# Tuning an antibody against a PemK/MazF family toxin

The target, a type II toxin-antitoxin system PemK/MazF family toxin from Sphingomonadales: MTVFEPGAIVHAPFPHVERAVIVRRPALILATFDTQDTGIGPLAWALMITNAARPAWRGDVLIPDAESIGLLIPSKVRTAKVTTIATGDAIRIGRLDGRVWTEVRSIVLDALDIC

The starting antibody Fv: VH: DVQLQESGPSLVKPSQTLSLTCSVTGDLLSNVGWSWIRKFPGNRLEYMGFVHTSDNYFYNPSLKSRISITRDTSKNQYYLDLNSVTTEDTATYYCANYNLVYWGQGTLVTVSA VL: DIVLTQSPATLSVTPGNSVSLSCRASQSIENNLHWYQQKSHESPRLLIKYASYRNSGIPSRFSGSGSGTDFTLSINSVETEDFGMYFCQQFYQNPKTFGGGTKLEIK

Computed backbone of the complex, before any changes:
Amino acid sequence: MTVFEPGAIVHAPFPHVERAVIVRRPALILATFDTQDTGIGPLAWALMITNAARPAWRGDVLIPDAESIGLLIPSKVRTAKVTTIATGDAIRIGRLDGRVWTEVRSIVLDALDIC
Amino acid sequence: DVQLQESGPSLVKPSQTLSLTCSVTGDLLSNVGWSWIRKFPGNRLEYMGFVHTSDNYFYNPSLKSRISITRDTSKNQYYLDLNSVTTEDTATYYCANYNLVYWGQGTLVTVSA
Amino acid sequence: DIVLTQSPATLSVTPGNSVSLSCRASQSIENNLHWYQQKSHESPRLLIKYASYRNSGIPSRFSGSGSGTDFTLSINSVETEDFGMYFCQQFYQNPKTFGGGTKLEIK
Repeated sequence: MTVFEPGAIVHAPFPHVERAVIVRRPALILATFDTQDTGIGPLAWALMITNAARPAWRGDVLIPDAESIGLLIPSKVRTAKVTTIATGDAIRIGRLDGRVWTEVRSIVLDALDIC
Repeated sequence: DVQLQESGPSLVKPSQTLSLTCSVTGDLLSNVGWSWIRKFPGNRLEYMGFVHTSDNYFYNPSLKSRISITRDTSKNQYYLDLNSVTTEDTATYYCANYNLVYWGQGTLVTVSA
Repeated sequence: DIVLTQSPATLSVTPGNSVSLSCRASQSIENNLHWYQQKSHESPRLLIKYASYRNSGIPSRFSGSGSGTDFTLSINSVETEDFGMYFCQQFYQNPKTFGGGTKLEIK
């Protein structure tokens, strides 16, 4: 039902690692998978989006003009933090600029040894 | 340059349904979910819920099954229906985007016999 | 529901002085807190995002701090246009909730 294109930015529910509570966080959609036979609903691979001010990791990609694309604070894509999310509960908030998306995609492909 | 405007009746009788419309203009790509909030006399704000799609919405449990938030994307309009109102539902009603950055001007609805 | 307790309920200040407004959450909300200003007959205006980030167009005399359960909105050198209601709002989990507000008024 809910399908997001690669490069979409969503606000998605995540289980809290230490509490039995769901928190919503921004994430970047890499790919969506149809799970029609499972009763689970569609899934996506996503990269975490975090505050740009957090200490840099190798592979972090800054998001220029984050507020213009629906992120409320300066933000970056943390390419080292991949996760699976249920897209049925995700809310679209924006889309990465093509240049930034190309940079992120290149880093991911390089990590998979596909370049 | 996102603009929101509430419209609907300013007076509703007890036991009737309160129905409001939010009309939205401007760039909406980053703001695809929409919320309703109300402010009671005495300055208490209550988040009522949001709609993103028919299957992706949230209603405040305090309102139980009395609330419905729906959308008509062809008109860029979003609707609040609150059933079985009482005088305790007298409030100023605001529409806003999902993350509560853009707010309408608000509309006062009085529930009175 | 996460309860946000604002104090004081009313704060009287002479323009030019500085003030601090408190918001306390009933459980940790990390930095998932917004501050709003609402003047008479207006809609809420977003001041501070994520506890400490000023929204576009907000004067630099407004600042926010705190994380976890204790949050502060500071107004350095209050101006006459700053009088009105101030609300904190958490978005850590649904339902989103608001504090009871602090009224900032002229002394």

Antibody residues are marked HC (heavy chain) or LC (light chain) and numbered sequentially along each chain; unmarked residues belong to the target. All structures and binding changes here come from a computational model, not from measurement.

At the outset, the heavy chain covers a strand carrying I91 and R92, along with nearby H11. The light chain lies against the L72–P74 loop and V23, and forms salt bridges with E67 and R25. Each step alters the template, meaning the best design so far, and is compared with it.

## Step 1: HC T53→S and LC N94→L

What comes of a smaller residue in CDR-H2 and a hydrophobic one in CDR-L3?

Result: predicted affinity increases, and both changes enter the template. Neither old residue has a steady contact. HC S53 grazes T2, while LC L94 rests against R24, plausibly using the arginine's hydrocarbon stem. Either change could be responsible.

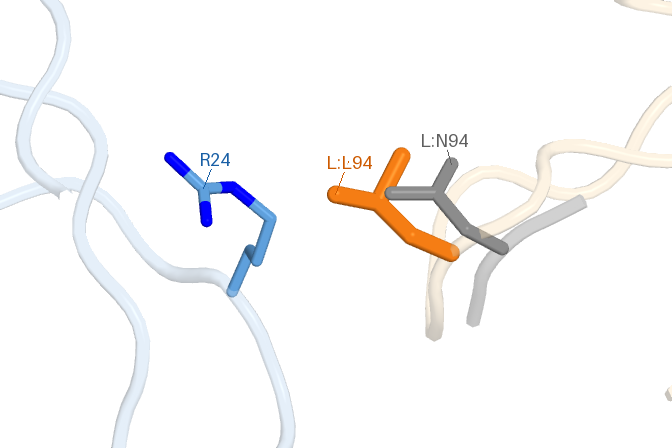
LC N94→L beside R24, with the old side chain gray, the new one orange and target residues blue. The close-ups each come from a single predicted structure, whose polar contacts are dashed; the description keeps to bonds found in a majority of the models.

## Step 2: LC Y92→R and LC L94→P

How does CDR-L3 take an arginine and a proline?

Result: the pair is predicted to be damaging. In the template, LC Y92 hydrogen-bonds to H16 and leans on V23, and LC L94 meets R24. The variant cannot be placed reliably. Charge repulsion from R19, R24 and R25 may contribute, as may proline's constraint on the loop.

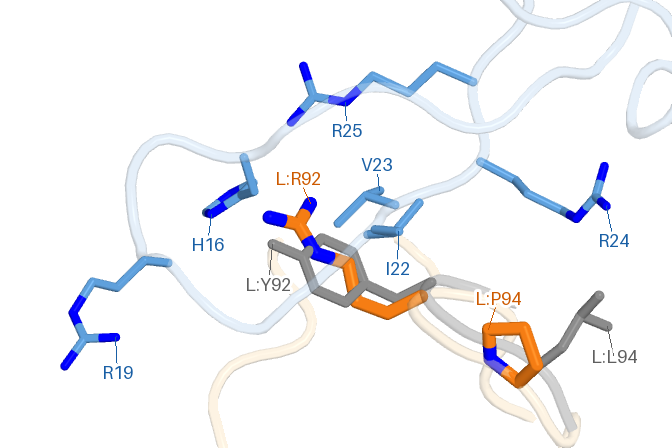
LC Y92→R and LC L94→P near H16, V23 and R24.

## Step 3: LC E30→Q and LC Y50→R

What if CDR-L1 loses a negative charge and CDR-L2 gains a positive one?

Result: predicted affinity decreases sharply. The changes remove LC E30's salt bridge with R25 and the ring that LC Y50 lays against L72 and I73. No dependable binding pose emerges.

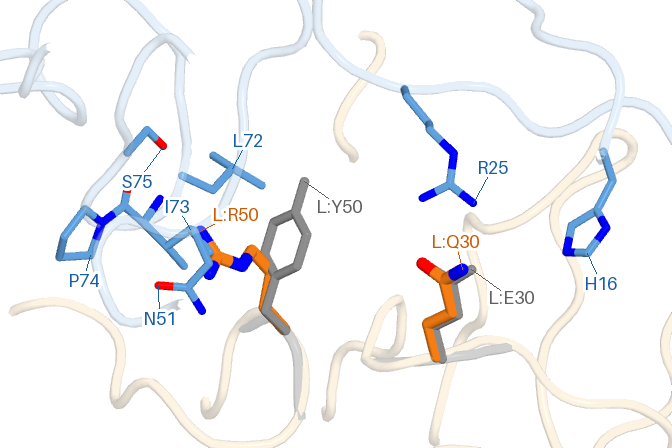
LC E30→Q and LC Y50→R overlaid on the template's pose, near R25, L72 and I73.

## Step 4: LC Y50→F and LC F91→I

Does it matter if CDR-L2 sheds a hydroxyl and CDR-L3 a ring?

Result: the pair is predicted to be tolerated, without gain, so the template stays. LC F50 still covers L72 and I73, suggesting the hydroxyl is dispensable. LC position 91 has no steady contact either way. Elsewhere, LC E30 loses its salt bridge with R25.

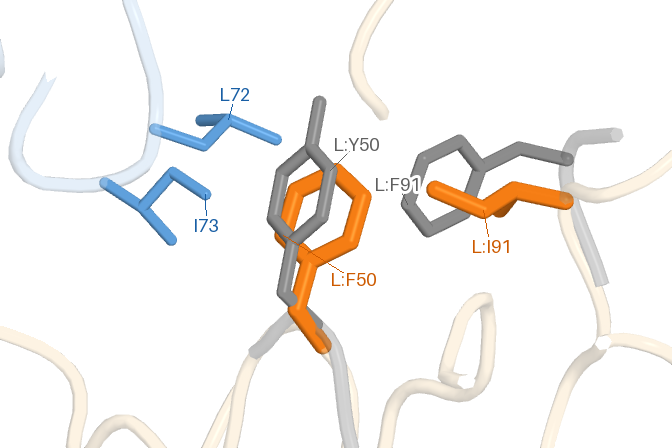
LC Y50→F and LC F91→I, shown with L72 and I73.

## Step 5: HC Y98→H and LC Y53→S

How do smaller polar residues fare in CDR-H3 and CDR-L2?

Result: the variant is far inferior by the score, and its pose is uncertain. HC Y98 normally hydrogen-bonds to H11 and R24 while pressing on H11 and I91. LC Y53 bonds to N51 and covers I73 and P74. The shorter replacements probably cannot supply both packing and polar reach.

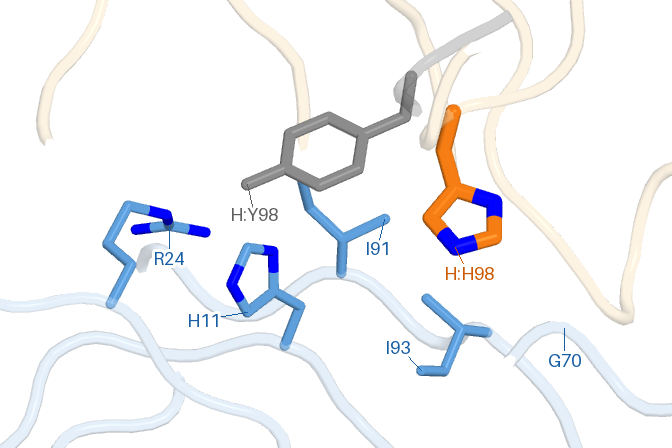
HC Y98→H near H11, R24 and I91.

## Step 6: HC N31→Q and LC Y50→R

What happens when the CDR-L2 arginine accompanies a longer amide in CDR-H1?

Result: predicted affinity decreases steeply. The template's HC N31 touches R92, but the variant finds no reliable pose. LC Y50→R is common to this step and step 3, so a charge against hydrophobic L72 and I73 is the likely culprit, though it is never tested alone.

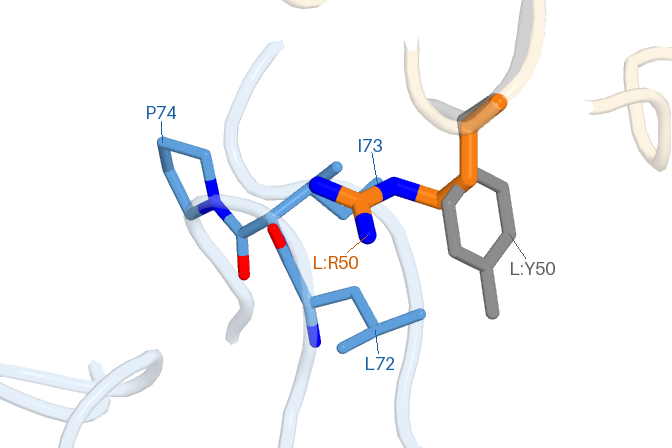
LC Y50→R overlaid on the template's pose, beside L72, I73 and P74.

## Step 7: HC G33→A and HC S54→P

What follows from restricting the backbone in CDR-H1 and CDR-H2?

Result: the pair is predicted to be advantageous and is carried forward. HC G33 only brushes I91, whereas alanine's methyl group settles against it. HC position 54 has no steady contact before or after, though proline might stiffen the loop. Their contributions cannot be separated.

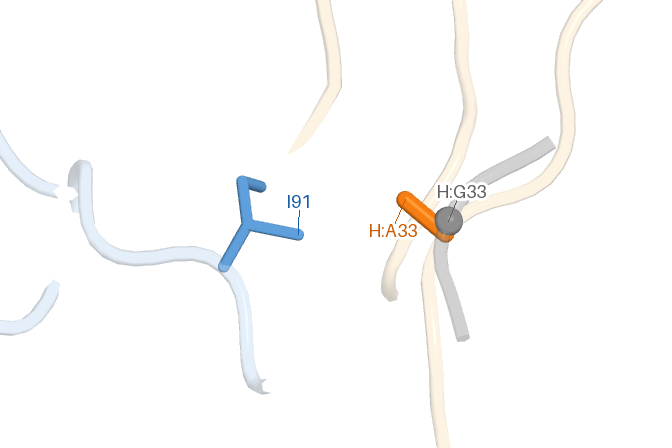
HC G33→A beside I91.

## Step 8: LC Y53→G

What does removing this CDR-L2 side chain do?

Result: predicted affinity decreases greatly. Glycine can neither bond to N51 nor cover I73 and P74 as the tyrosine does, and no trustworthy pose remains. This lone change points to LC Y53 as an anchor, consistent with step 5.

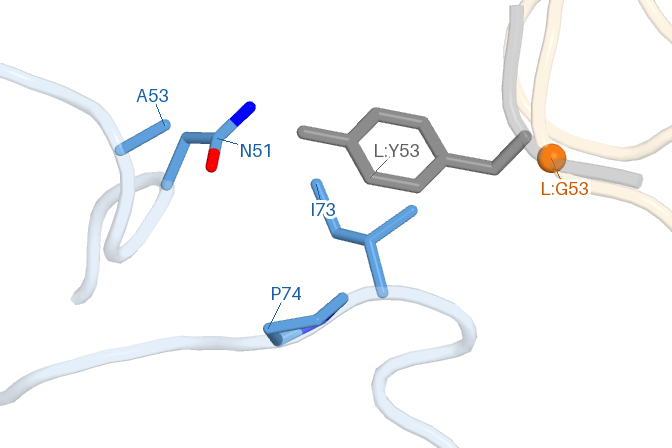
LC Y53→G near N51, I73 and P74.

## Step 9: HC V32→Q and HC H52→N

How do amides suit these CDR-H1 and CDR-H2 positions?

Result: the variant is inferior by the score. HC position 32 moves from skimming R92 to lying against I93, which HC Y98 now also reaches. HC N52 keeps the histidine's contact with I91. HC A33 trades its I91 packing for a backbone hydrogen bond with R92. These mixed shifts offer no clear cause.

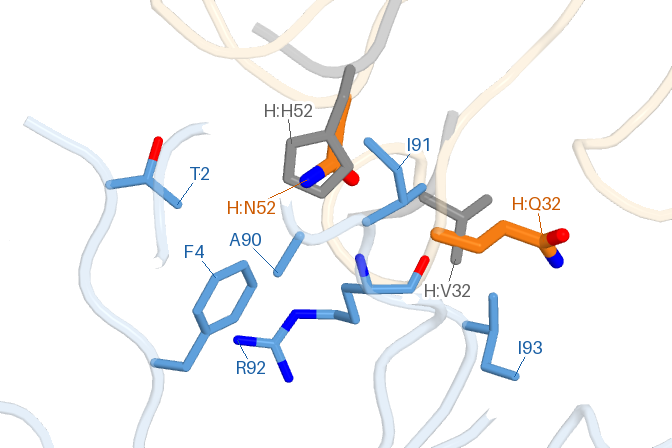
HC V32→Q and HC H52→N near I91, R92 and I93.

## Step 10: HC N99→Q

Does one extra methylene in CDR-H3 make a difference?

Result: predicted affinity increases, and HC Q99 joins the template. It keeps the asparagine's contact with L72 and adds a hydrogen bond to the G70 backbone, probably through its longer reach. HC V101 also regains contact with L72.

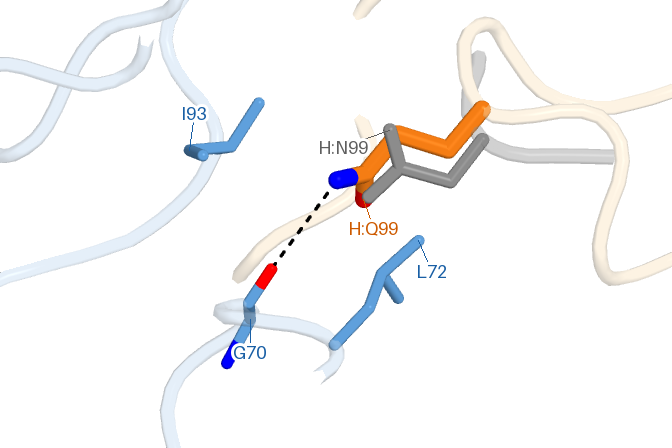
HC N99→Q beside G70 and L72.

## Step 11: HC D55→N and LC Y50→W

What about a neutral amide in CDR-H2 and a larger ring in CDR-L2?

Result: this combination is predicted to be damaging. HC position 55 just skims G88 in both forms. LC W50 keeps I73 but loses L72, hinting that tryptophan fits less well than tyrosine or phenylalanine.

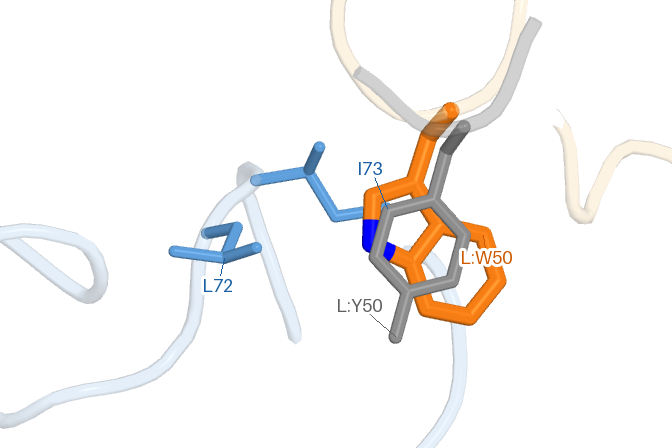
LC Y50→W beside L72 and I73.

## Step 12: HC S30→L

What does a leucine do here in CDR-H1?

Result: predicted affinity is essentially unchanged, and the template keeps serine. The serine has no steady contact, while leucine reaches I69 and G94. An added contact need not bring a predicted gain.

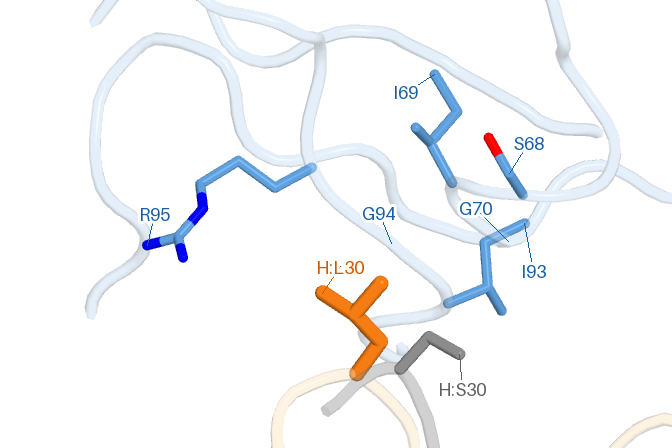
HC S30→L near I69 and G94.

## Step 13: LC K49→W

Can an aromatic residue replace this framework lysine?

Result: by the score, the variant is far inferior. LC K49 forms a salt bridge with E67, bonds to the L72 backbone and lies against L72. Tryptophan is bulky and uncharged, which probably explains why no convincing pose is found.

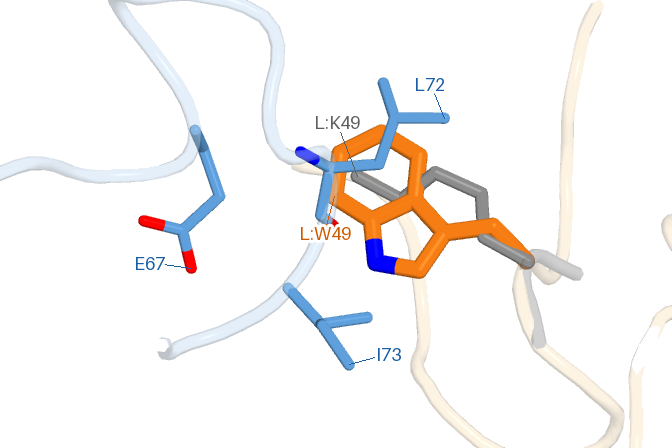
LC K49→W near E67 and L72.

## Step 14: HC H52→D

How does an acid fare at this CDR-H2 position?

Result: predicted affinity decreases. Both residues touch I91, so the contacts alone do not explain it. A small charged group may suit that hydrophobic neighbor less well than histidine's ring.

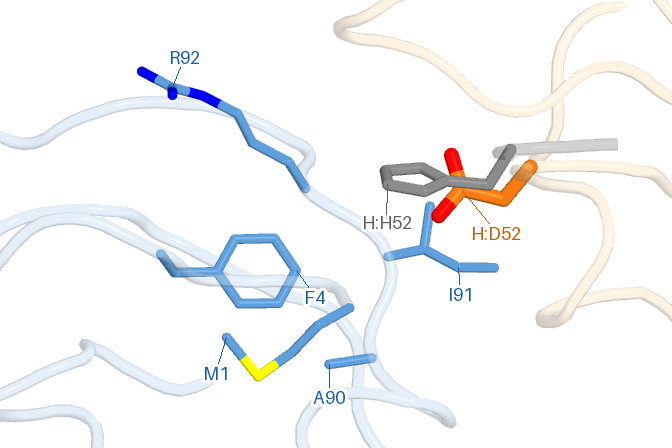
HC H52→D near F4, I91 and R92.

## Step 15: HC V32→Y and HC N56→Y

What do tyrosines bring to CDR-H1 and CDR-H2?

Result: they are predicted to be damaging together. HC Y32 lies against R92 and I93, where valine only grazes R92. HC Y56 spreads over G88–I91 and bonds to R24 and the D89 backbone, but lacks the asparagine's bonds to the G88 and A90 backbones. Those may matter more than the added surface.

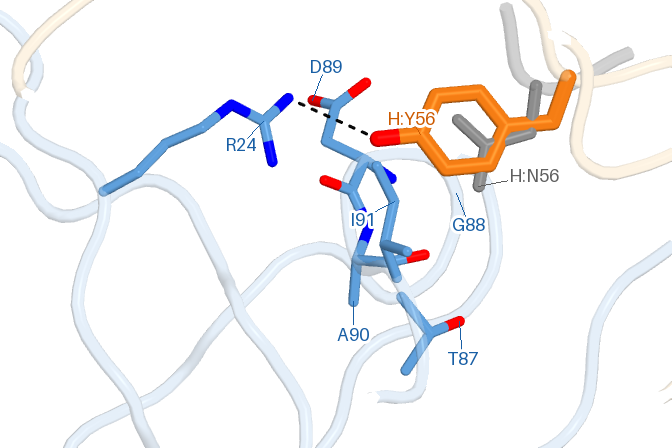
HC N56→Y near R24, G88, D89 and A90.

## Step 16: HC V32→Q and LC Y92→F

What if the CDR-H1 glutamine is paired with a CDR-L3 phenylalanine?

Result: the variant is superior by the score and becomes the template. HC Q32, like valine, hardly meets R92. LC F92 gives up the tyrosine's hydrogen bond, by now with R19, and nestles against H16, R19 and V23. HC H52 gains a bond to the R92 backbone. Better ring packing is plausible, but neither change is isolated.

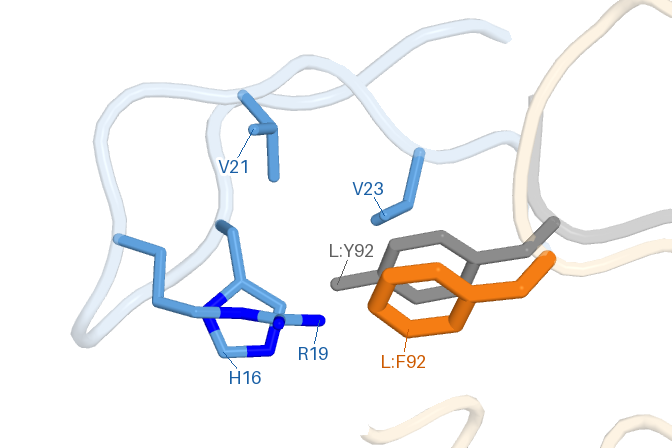
LC Y92→F among H16, R19 and V23.

## Step 17: HC L28→S and HC H52→N

How does the CDR-H2 asparagine fare alongside a CDR-H1 serine?

Result: predicted affinity decreases. HC position 28 has no steady contact in either form. HC N52 keeps I91 but loses the histidine's F4 contact and R92 backbone bond, perhaps because it is shorter. HC N56 also stops packing against D89.

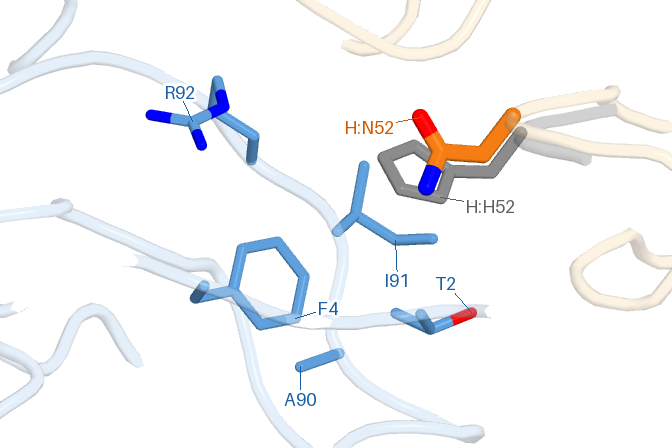
HC H52→N near F4, I91 and R92.

## Step 18: HC H52→N and LC E30→L

And what if that asparagine comes with a CDR-L1 leucine?

Result: the variant is inferior by the score. HC N52 only brushes its neighbors. LC L30 lies against R19 and V23, sacrificing glutamate's H16 hydrogen bond and R25 salt bridge. Among other shifts, HC A33 leaves I91 and LC F92 leaves H16. Every replacement of HC H52 has scored lower, suggesting that histidine fits best.

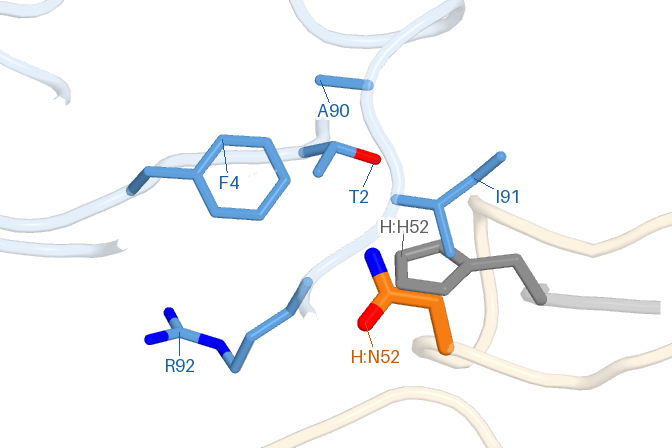
HC H52→N near T2, F4, I91 and R92.

## The resulting design

The best design comes from step 16 and carries HC V32→Q, HC G33→A, HC T53→S, HC S54→P, HC N99→Q, LC Y92→F and LC N94→L. It is far superior to the start by the score, with moderate confidence in its predicted interface.

Its sequence: VH: DVQLQESGPSLVKPSQTLSLTCSVTGDLLSNQAWSWIRKFPGNRLEYMGFVHSPDNYFYNPSLKSRISITRDTSKNQYYLDLNSVTTEDTATYYCANYQLVYWGQGTLVTVSA VL: DIVLTQSPATLSVTPGNSVSLSCRASQSIENNLHWYQQKSHESPRLLIKYASYRNSGIPSRFSGSGSGTDFTLSINSVETEDFGMYFCQQFFQLPKTFGGGTKLEIK

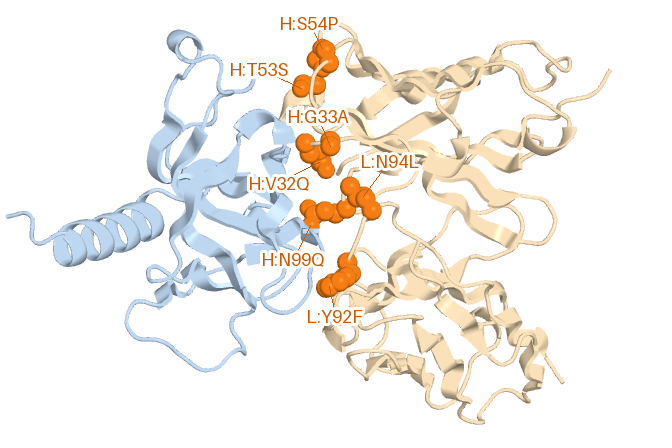
The final complex, with the target pale blue, the antibody pale orange and side chains that differ from the start as orange spheres.

## What this target wants

Around the L72–P74 loop, the predictions favor tyrosine or phenylalanine at LC 50, tyrosine at LC 53 to reach N51, and lysine at LC 49 to pair with E67. Glutamine at HC 99 adds a bond to the G70 backbone.

Around I91, they favor close packing from HC A33, HC F50, HC H52 and HC Y98, with HC H52 and HC N56 bonding to the target's backbone and HC Y98 to H11. Near H16 and the arginines, they favor hydrophobic LC F92 and LC L94, with acidic LC E30 facing R25. Several of these preferences rest on paired changes.

The predictions argue most strongly against shrinking LC Y53, putting tryptophan at LC 49 or placing arginine at LC 50. They also disfavor asparagine or aspartate at HC 52, and give no reason to add bulk merely to touch more of the target.